A lone tryptophan sat in a loop of the target, a DUF2294 domain-containing protein from Bacillales, with hydrophobic side chains and several acidic residues nearby. An antibody Fv was modelled against this site and mutated, with each mutant built on the best design so far, the incumbent. Every structure and every effect on binding described here was computed, not measured.

Target sequence: MDIIENQTETKKLLAHLYNDISIDLFGGGTTLLKVSFLESESLITMQARHKKAPRSNALEEAAPELKQQVDFRLSQLYKQRMKQRLEEDFHWEIESLFRDYDGPTQTAFTNIKLR

Starting Fv: VH: EVQLVESGGGLVQPGGSLRLSCAASGFTVRTSIMNWVRQAPGKGLEWVGEILRLLGELTTHYAESVKGRFTISRDDSKNSLYLQMNSLKTEDTAVYYCARIRKRLFGFPSHRNEDDPWGQGTTVTVSS VL: DIVMTQTPLSLSVTPGQPASISCKSSQSLVNSDGYNLLNWVLQKPGQSPQRLIYEASNRASGVPDRFSGSGSGTDFTLKISRVEAEDVGVYYCMQDYSLITFGQGTKLEIK

A model of the two together, with the target as the first chain:
Amino acid sequence: MDIIENQTETKKLLAHLYNDISIDLFGGGTTLLKVSFLESESLITMQARHKKAPRSNALEEAAPELKQQVDFRLSQLYKQRMKQRLEEDFHWEIESLFRDYDGPTQTAFTNIKLR
Amino acid sequence: EVQLVESGGGLVQPGGSLRLSCAASGFTVRTSIMNWVRQAPGKGLEWVGEILRLLGELTTHYAESVKGRFTISRDDSKNSLYLQMNSLKTEDTAVYYCARIRKRLFGFPSHRNEDDPWGQGTTVTVSS
Amino acid sequence: DIVMTQTPLSLSVTPGQPASISCKSSQSLVNSDGYNLLNWVLQKPGQSPQRLIYEASNRASGVPDRFSGSGSGTDFTLKISRVEAEDVGVYYCMQDYSLITFGQGTKLEIK
């Protein structure tokens, strides 16, 4: 009970969860994460910076359409794992979950709408 | 249709044991906070215990009156909840309900558009 | 354990008249975000319990607006503006600030 009472502690737990999934999928964590709660909208936003791997630049030059497909698939995997963990560990009811990654700024946004 | 069905109640002597089952349909036990609540004849509701996954760990909590004697477990593959009752006392005589009871965790409630389903109950009688 | 005390334990009400039930907790039910973690539950005769009010004042889905909850901290009230025959049953306050505990129940009857 005590560890799950408030939004400030929840933001810390969400940041940890985000990094756990990042390590599992990419072998490394995020360099920056900001978590914001928009209570009146039942919306949670997460902003993180994900460094490009050196091979990502080479792939983008050599096969840009394949790079786009890889980025899309990784975002889908991230969304699936985040949704699963939020439902299992936080017991939240997820209406929708959106995620996109912007390669040039190395920034990901994850938006979670609760029911 | 969301439904909970308890079974396994019966007559047992003091000191005996009994195992209750609760089958869930229409929702997933794995992602739910599941509870046992009992009601002695002519009395009010008394919470017995809960089971939930909390931060990656399956966690149980019990009312002081049953701690050490009762164990809650679940089987996610069967979408089912169980209550193992040992060292039964006459004061354990009650109708036992399983229920999904949502509450505010991690800064948000998640029960705006859904009921808290309860089963119909199963009767446990502890008597000589 | 948090003790929940209801008054009255029994009510007999003429249809169309208001009803009021009080619930007091042995400690504050306000969490660190400022929410009052107090619920009202109705058990109609022969039925399983159903939640009416959560977080002291919010009606659960499908609950008529003649039901309202108020209060904060340790003192809470459930009001029914116009009692109907279908409202008979036992009303419990229930805290989920800590391990769940219920009040003793208030039996509502139609006179």

Antibody residues are marked HC (heavy chain) or LC (light chain) and numbered sequentially along each chain; unmarked residues are the target's. At the start, HC F106 and HC F108 in CDR-H3 both rested against the tryptophan, W92. CDR-H1 and CDR-H2 gathered around E88 and H91, while CDR-L1 met N6 and Q7.

## LC S98P

Proline at LC 98, in CDR-L3, increased predicted affinity. The serine had only grazed M1, whereas the proline packed against it, and neighbouring LC Y97 gained packing and a hydrogen bond with E5. Proline restricts the backbone, which may have settled the loop against the target's N-terminus in this design. The mutant became the incumbent.

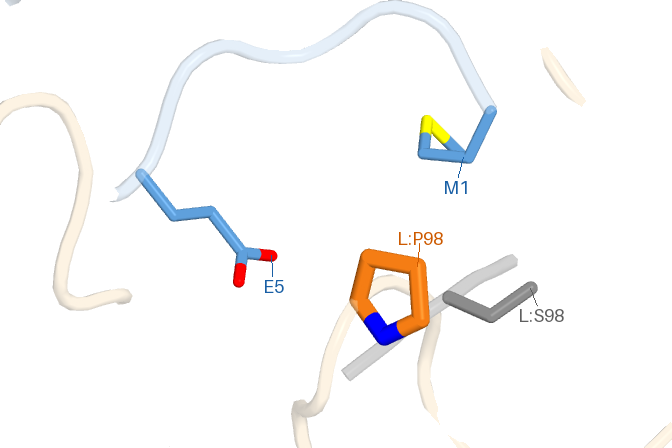
LC S98P near M1 and E5, with the old side chain in gray, the new one in orange and target residues in blue. The close-ups each come from a single predicted structure, whose polar contacts are dashed; the text follows the consensus of the predictions, so the two can differ.

## HC L54M

The CDR-H2 mutant HC L54M ranked about level with the incumbent and was set aside. Leucine had lain against D2 and I3, while the more flexible methionine only brushed I3 and D89. HC L105 lost its contact with I3, and LC Y97 its hydrogen bond to E5, at no evident net cost.

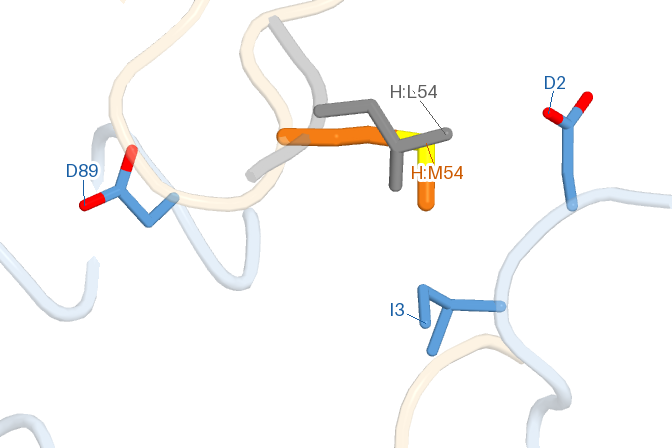
HC L54M with target residues D2, I3 and D89.

## HC F108I

HC F108I, in CDR-H3, ranked higher and was carried forward. Isoleucine kept the phenylalanine's contacts with F37, E39, I44, W92 and L114, giving up only S42. Further along the loop, HC H111 gained a hydrogen bond to E93, HC R112 packed against L114, and HC N113 bonded to the backbone of R115. The smaller side chain apparently covered this largely hydrophobic patch well enough, and may have let its neighbours approach.

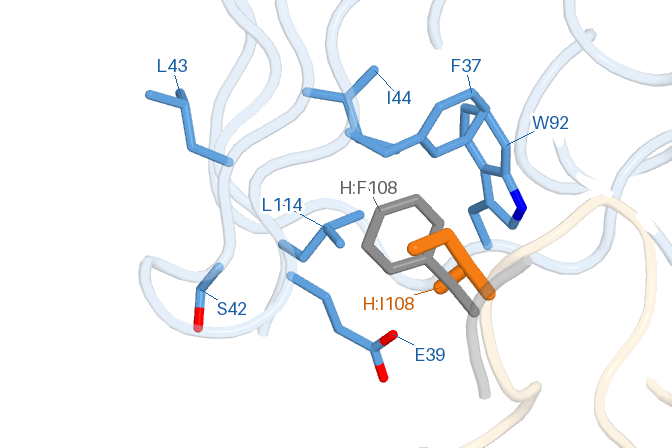
HC F108I among target residues F37, E39, S42, I44, W92 and L114.

## HC L54D/R112A

Predicted affinity decreased with the double mutation HC L54D/R112A. The aspartate touched I3, where the leucine by now had no stable partner. In CDR-H3, alanine gave up the arginine's packing against L114 and its hydrogen bonds to S42 and the R115 backbone. HC H111 and HC N113 lost their new bonds too. Removing the arginine seemed the likelier cause, but neither mutation was tested alone.

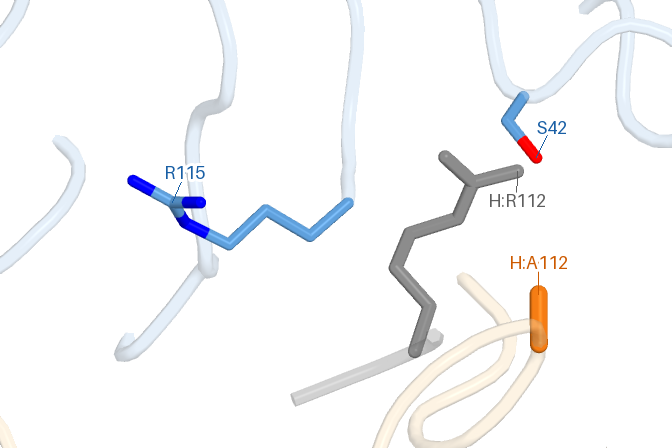
HC R112A near target S42 and R115, with the old binder laid onto the new pose.

## HC K103W

With HC K103W in CDR-H3, the design ranked far lower. Neither lysine nor tryptophan made a lasting contact with the target, yet HC H111 came away from E93 and HC R112 from L114. The bulky ring or the lost charge may have altered the loop, though the contacts alone did not explain so large a drop.

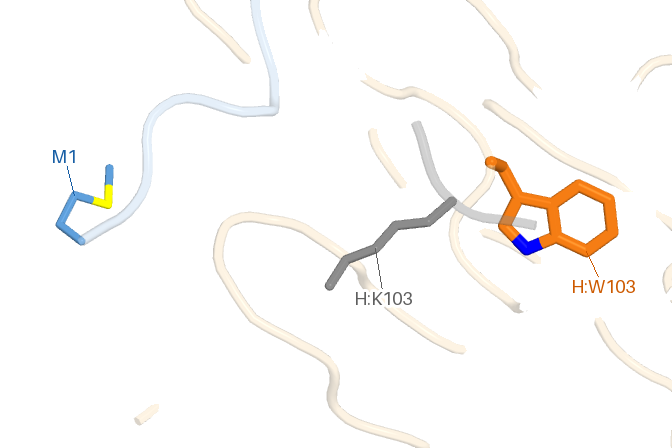
HC K103W with target residue M1.

## LC D33N

Changing acid to amide in CDR-L1, LC D33N decreased predicted affinity. Aspartate had nestled against N6 and Q7 and hydrogen-bonded to the Q7 backbone; asparagine bonded to the E5 backbone instead. A carboxylate is a good acceptor for backbone NH groups, which may explain its fit where the target's helix began. HC H111 and HC N113 also lost their bonds, and gains such as a salt bridge from HC R102 to E93 did not compensate.

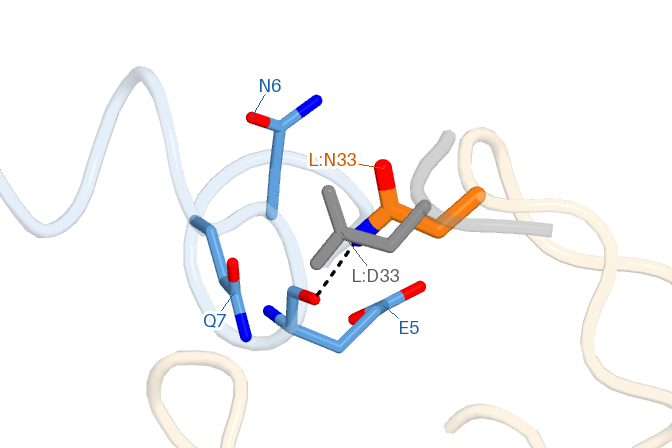
LC D33N beside target residues E5, N6 and Q7.

## HC L54M revisited

Tried on an incumbent that now carried HC F108I, HC L54M ranked higher and was kept. Leucine had no consistent contact here, methionine merely skimmed M1 and I4, and HC F106 stopped packing against W92, so the contacts offered little explanation. The same mutation had been neutral earlier, a reminder that an outcome can depend on the surrounding sequence.

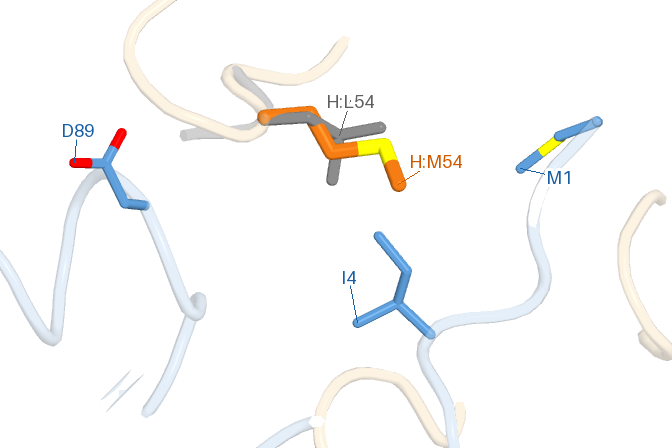
HC L54M with target residues M1, I4 and D89.

## HC R102N

The CDR-H3 mutant HC R102N ranked lower. Neither side chain engaged the target steadily, so the effect was presumably indirect. HC R53 lost packing with D89 and HC I108 with E39, while HC F106 exchanged a hydrogen bond to W92 for packing and HC G107 gained a bond to Q7. Removing a positive charge near an acidic surface may also have mattered.

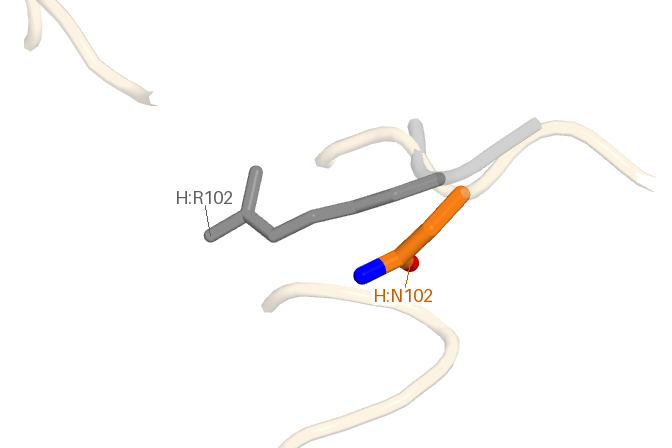
HC R102N, with no target residue close enough to draw.

## LC L37Y

Predicted affinity fell when LC L37Y put a larger, aromatic residue into CDR-L1. Like the leucine, the tyrosine had no firm contact with the target. LC N31 no longer packed against E5, although HC F106 regained W92. One possibility is that the ring nudged CDR-L1 out of position.

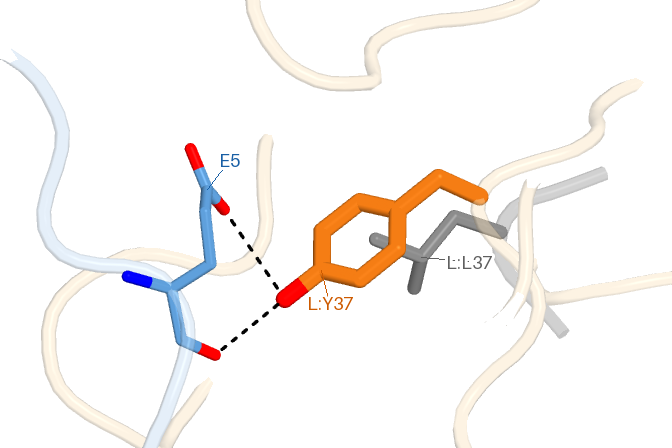
LC L37Y with target residue E5.

## HC E57K

Reversing a charge in CDR-H2 with HC E57K left predicted affinity essentially unchanged, and the incumbent stayed. Neither glutamate nor lysine found a regular partner, and the only gain was renewed packing of HC F106 against W92. Even on an acidic site, extra positive charge was not automatically useful.

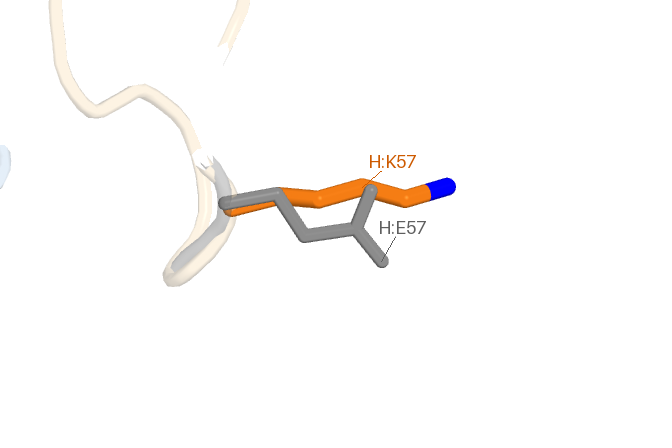
HC E57K, with no target residue near enough to show.

## HC F106Y

HC F106Y ranked about the same as the incumbent and was not adopted. Tyrosine preserved the ring's contacts with I4, L13 and F90 and the backbone pairing with I4. It added packing against T10 and W92 and a hydrogen bond to the D89 backbone. Elsewhere, HC R100 gained a salt bridge to E93 as HC H111 lost its bond there, and HC R53 and HC I108 each shed some packing. The gains and losses seemed to cancel.

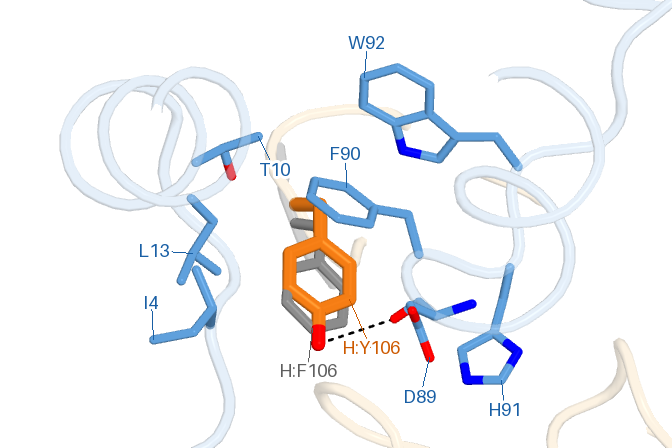
HC F106Y among target residues I4, T10, L13, D89, F90 and W92.

## LC P98S

Restoring the original serine with LC P98S made no appreciable difference to the ranking, so proline remained. By this stage the proline had no persistent target contact. Serine reached I3, while LC N31 and LC Y97 lost their packing against E5. Proline's early advantage appeared to have faded as the heavy chain changed.

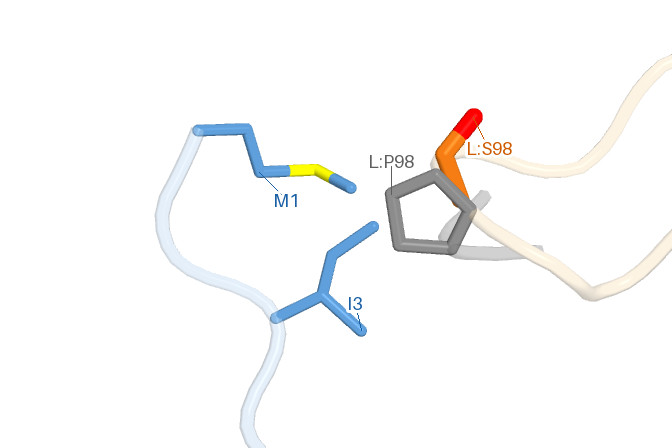
LC P98S with target residues M1 and I3.

## HC T28K/E114G

Together, HC T28K/E114G increased predicted affinity, and both mutations entered the incumbent. HC 28, in CDR-H1, had no settled contact before or after. In CDR-H3, HC E114 had sat close to the target's E93, and glycine removed that pairing of negative charges. Relief of repulsion was a plausible reason, but the two mutations were never separated. The only contact lost was the packing of LC N31 against E5.

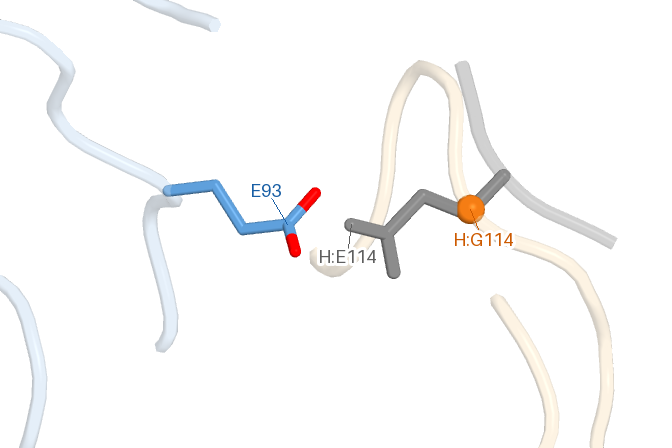
HC E114G beside target residue E93.

## HC F106V

HC F106V decreased predicted affinity sharply. Phenylalanine had spanned I4, L13 and F90. The short valine kept I4 but lost the other two, lying against E5 and N6 and making a backbone hydrogen bond to T10. HC R112 also lost its bonds to S42 and the E39 backbone, and HC H61 left I3. New salt bridges from HC R100 and HC R102 to E93 did not rescue the mutant, suggesting that this hydrophobic pocket needed the reach of a ring.

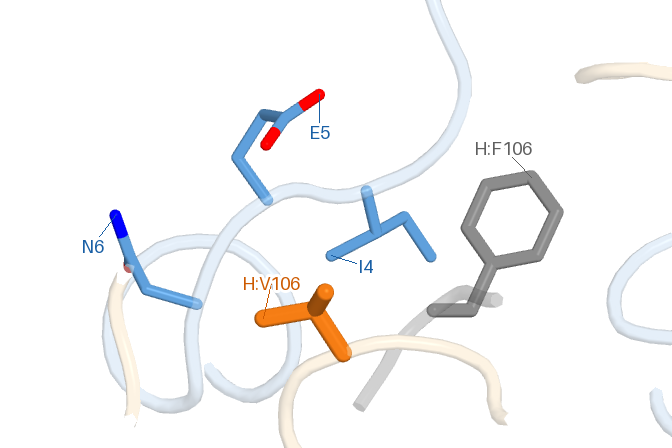
HC F106V near target I4, E5 and N6, with the old binder laid onto the new pose.

## What the predictions favored

The best design carried HC T28K/L54M/F108I/E114G and LC S98P. It ranked far higher than the starting Fv, and its interface was predicted with confidence.

Final Fv: VH: EVQLVESGGGLVQPGGSLRLSCAASGFKVRTSIMNWVRQAPGKGLEWVGEILRMLGELTTHYAESVKGRFTISRDDSKNSLYLQMNSLKTEDTAVYYCARIRKRLFGIPSHRNGDDPWGQGTTVTVSS VL: DIVMTQTPLSLSVTPGQPASISCKSSQSLVNSDGYNLLNWVLQKPGQSPQRLIYEASNRASGVPDRFSGSGSGTDFTLKISRVEAEDVGVYYCMQDYPLITFGQGTKLEIK

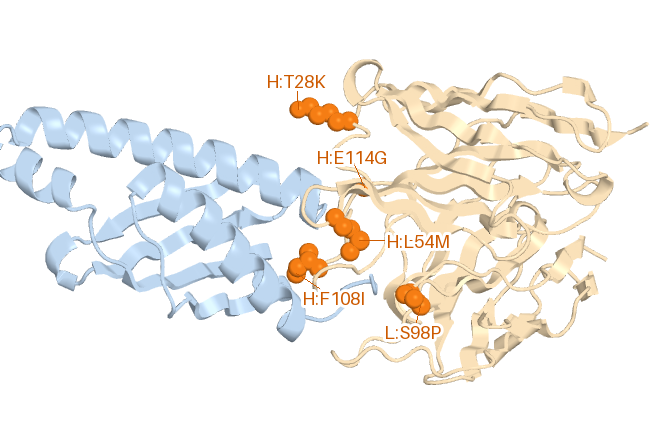
The whole final complex, with the target in pale blue, the binder in pale orange and side chains that differ from the start as orange spheres.

The predictions favored two hydrophobic anchors in CDR-H3. One was an aromatic ring at HC 106, phenylalanine or tyrosine, reaching I4, L13 and F90. The other was at HC 108, where isoleucine suited I44, W92 and L114 better than phenylalanine did.

Polar contacts surrounded these anchors. HC R30 and HC R53 formed salt bridges with E88, the latter also with D89, and HC R104 paired with E39. HC H111 hydrogen-bonded to E93 and HC R112 to S42, while HC I33 and HC L52 covered H91. Most of these positions were never varied, so their roles rested on the modelled structure. At LC 33, beside N6 and Q7, aspartate was preferred to asparagine.

The changes to avoid were shrinking HC 106 to valine, placing bulky aromatics at HC 103 or LC 37, and trading HC R102 for asparagine, even though the last three positions had no steady hold on the target. More tentatively, since the evidence came from double mutants, the predictions favored keeping arginine at HC 112 and leaving no acidic side chain beside E93.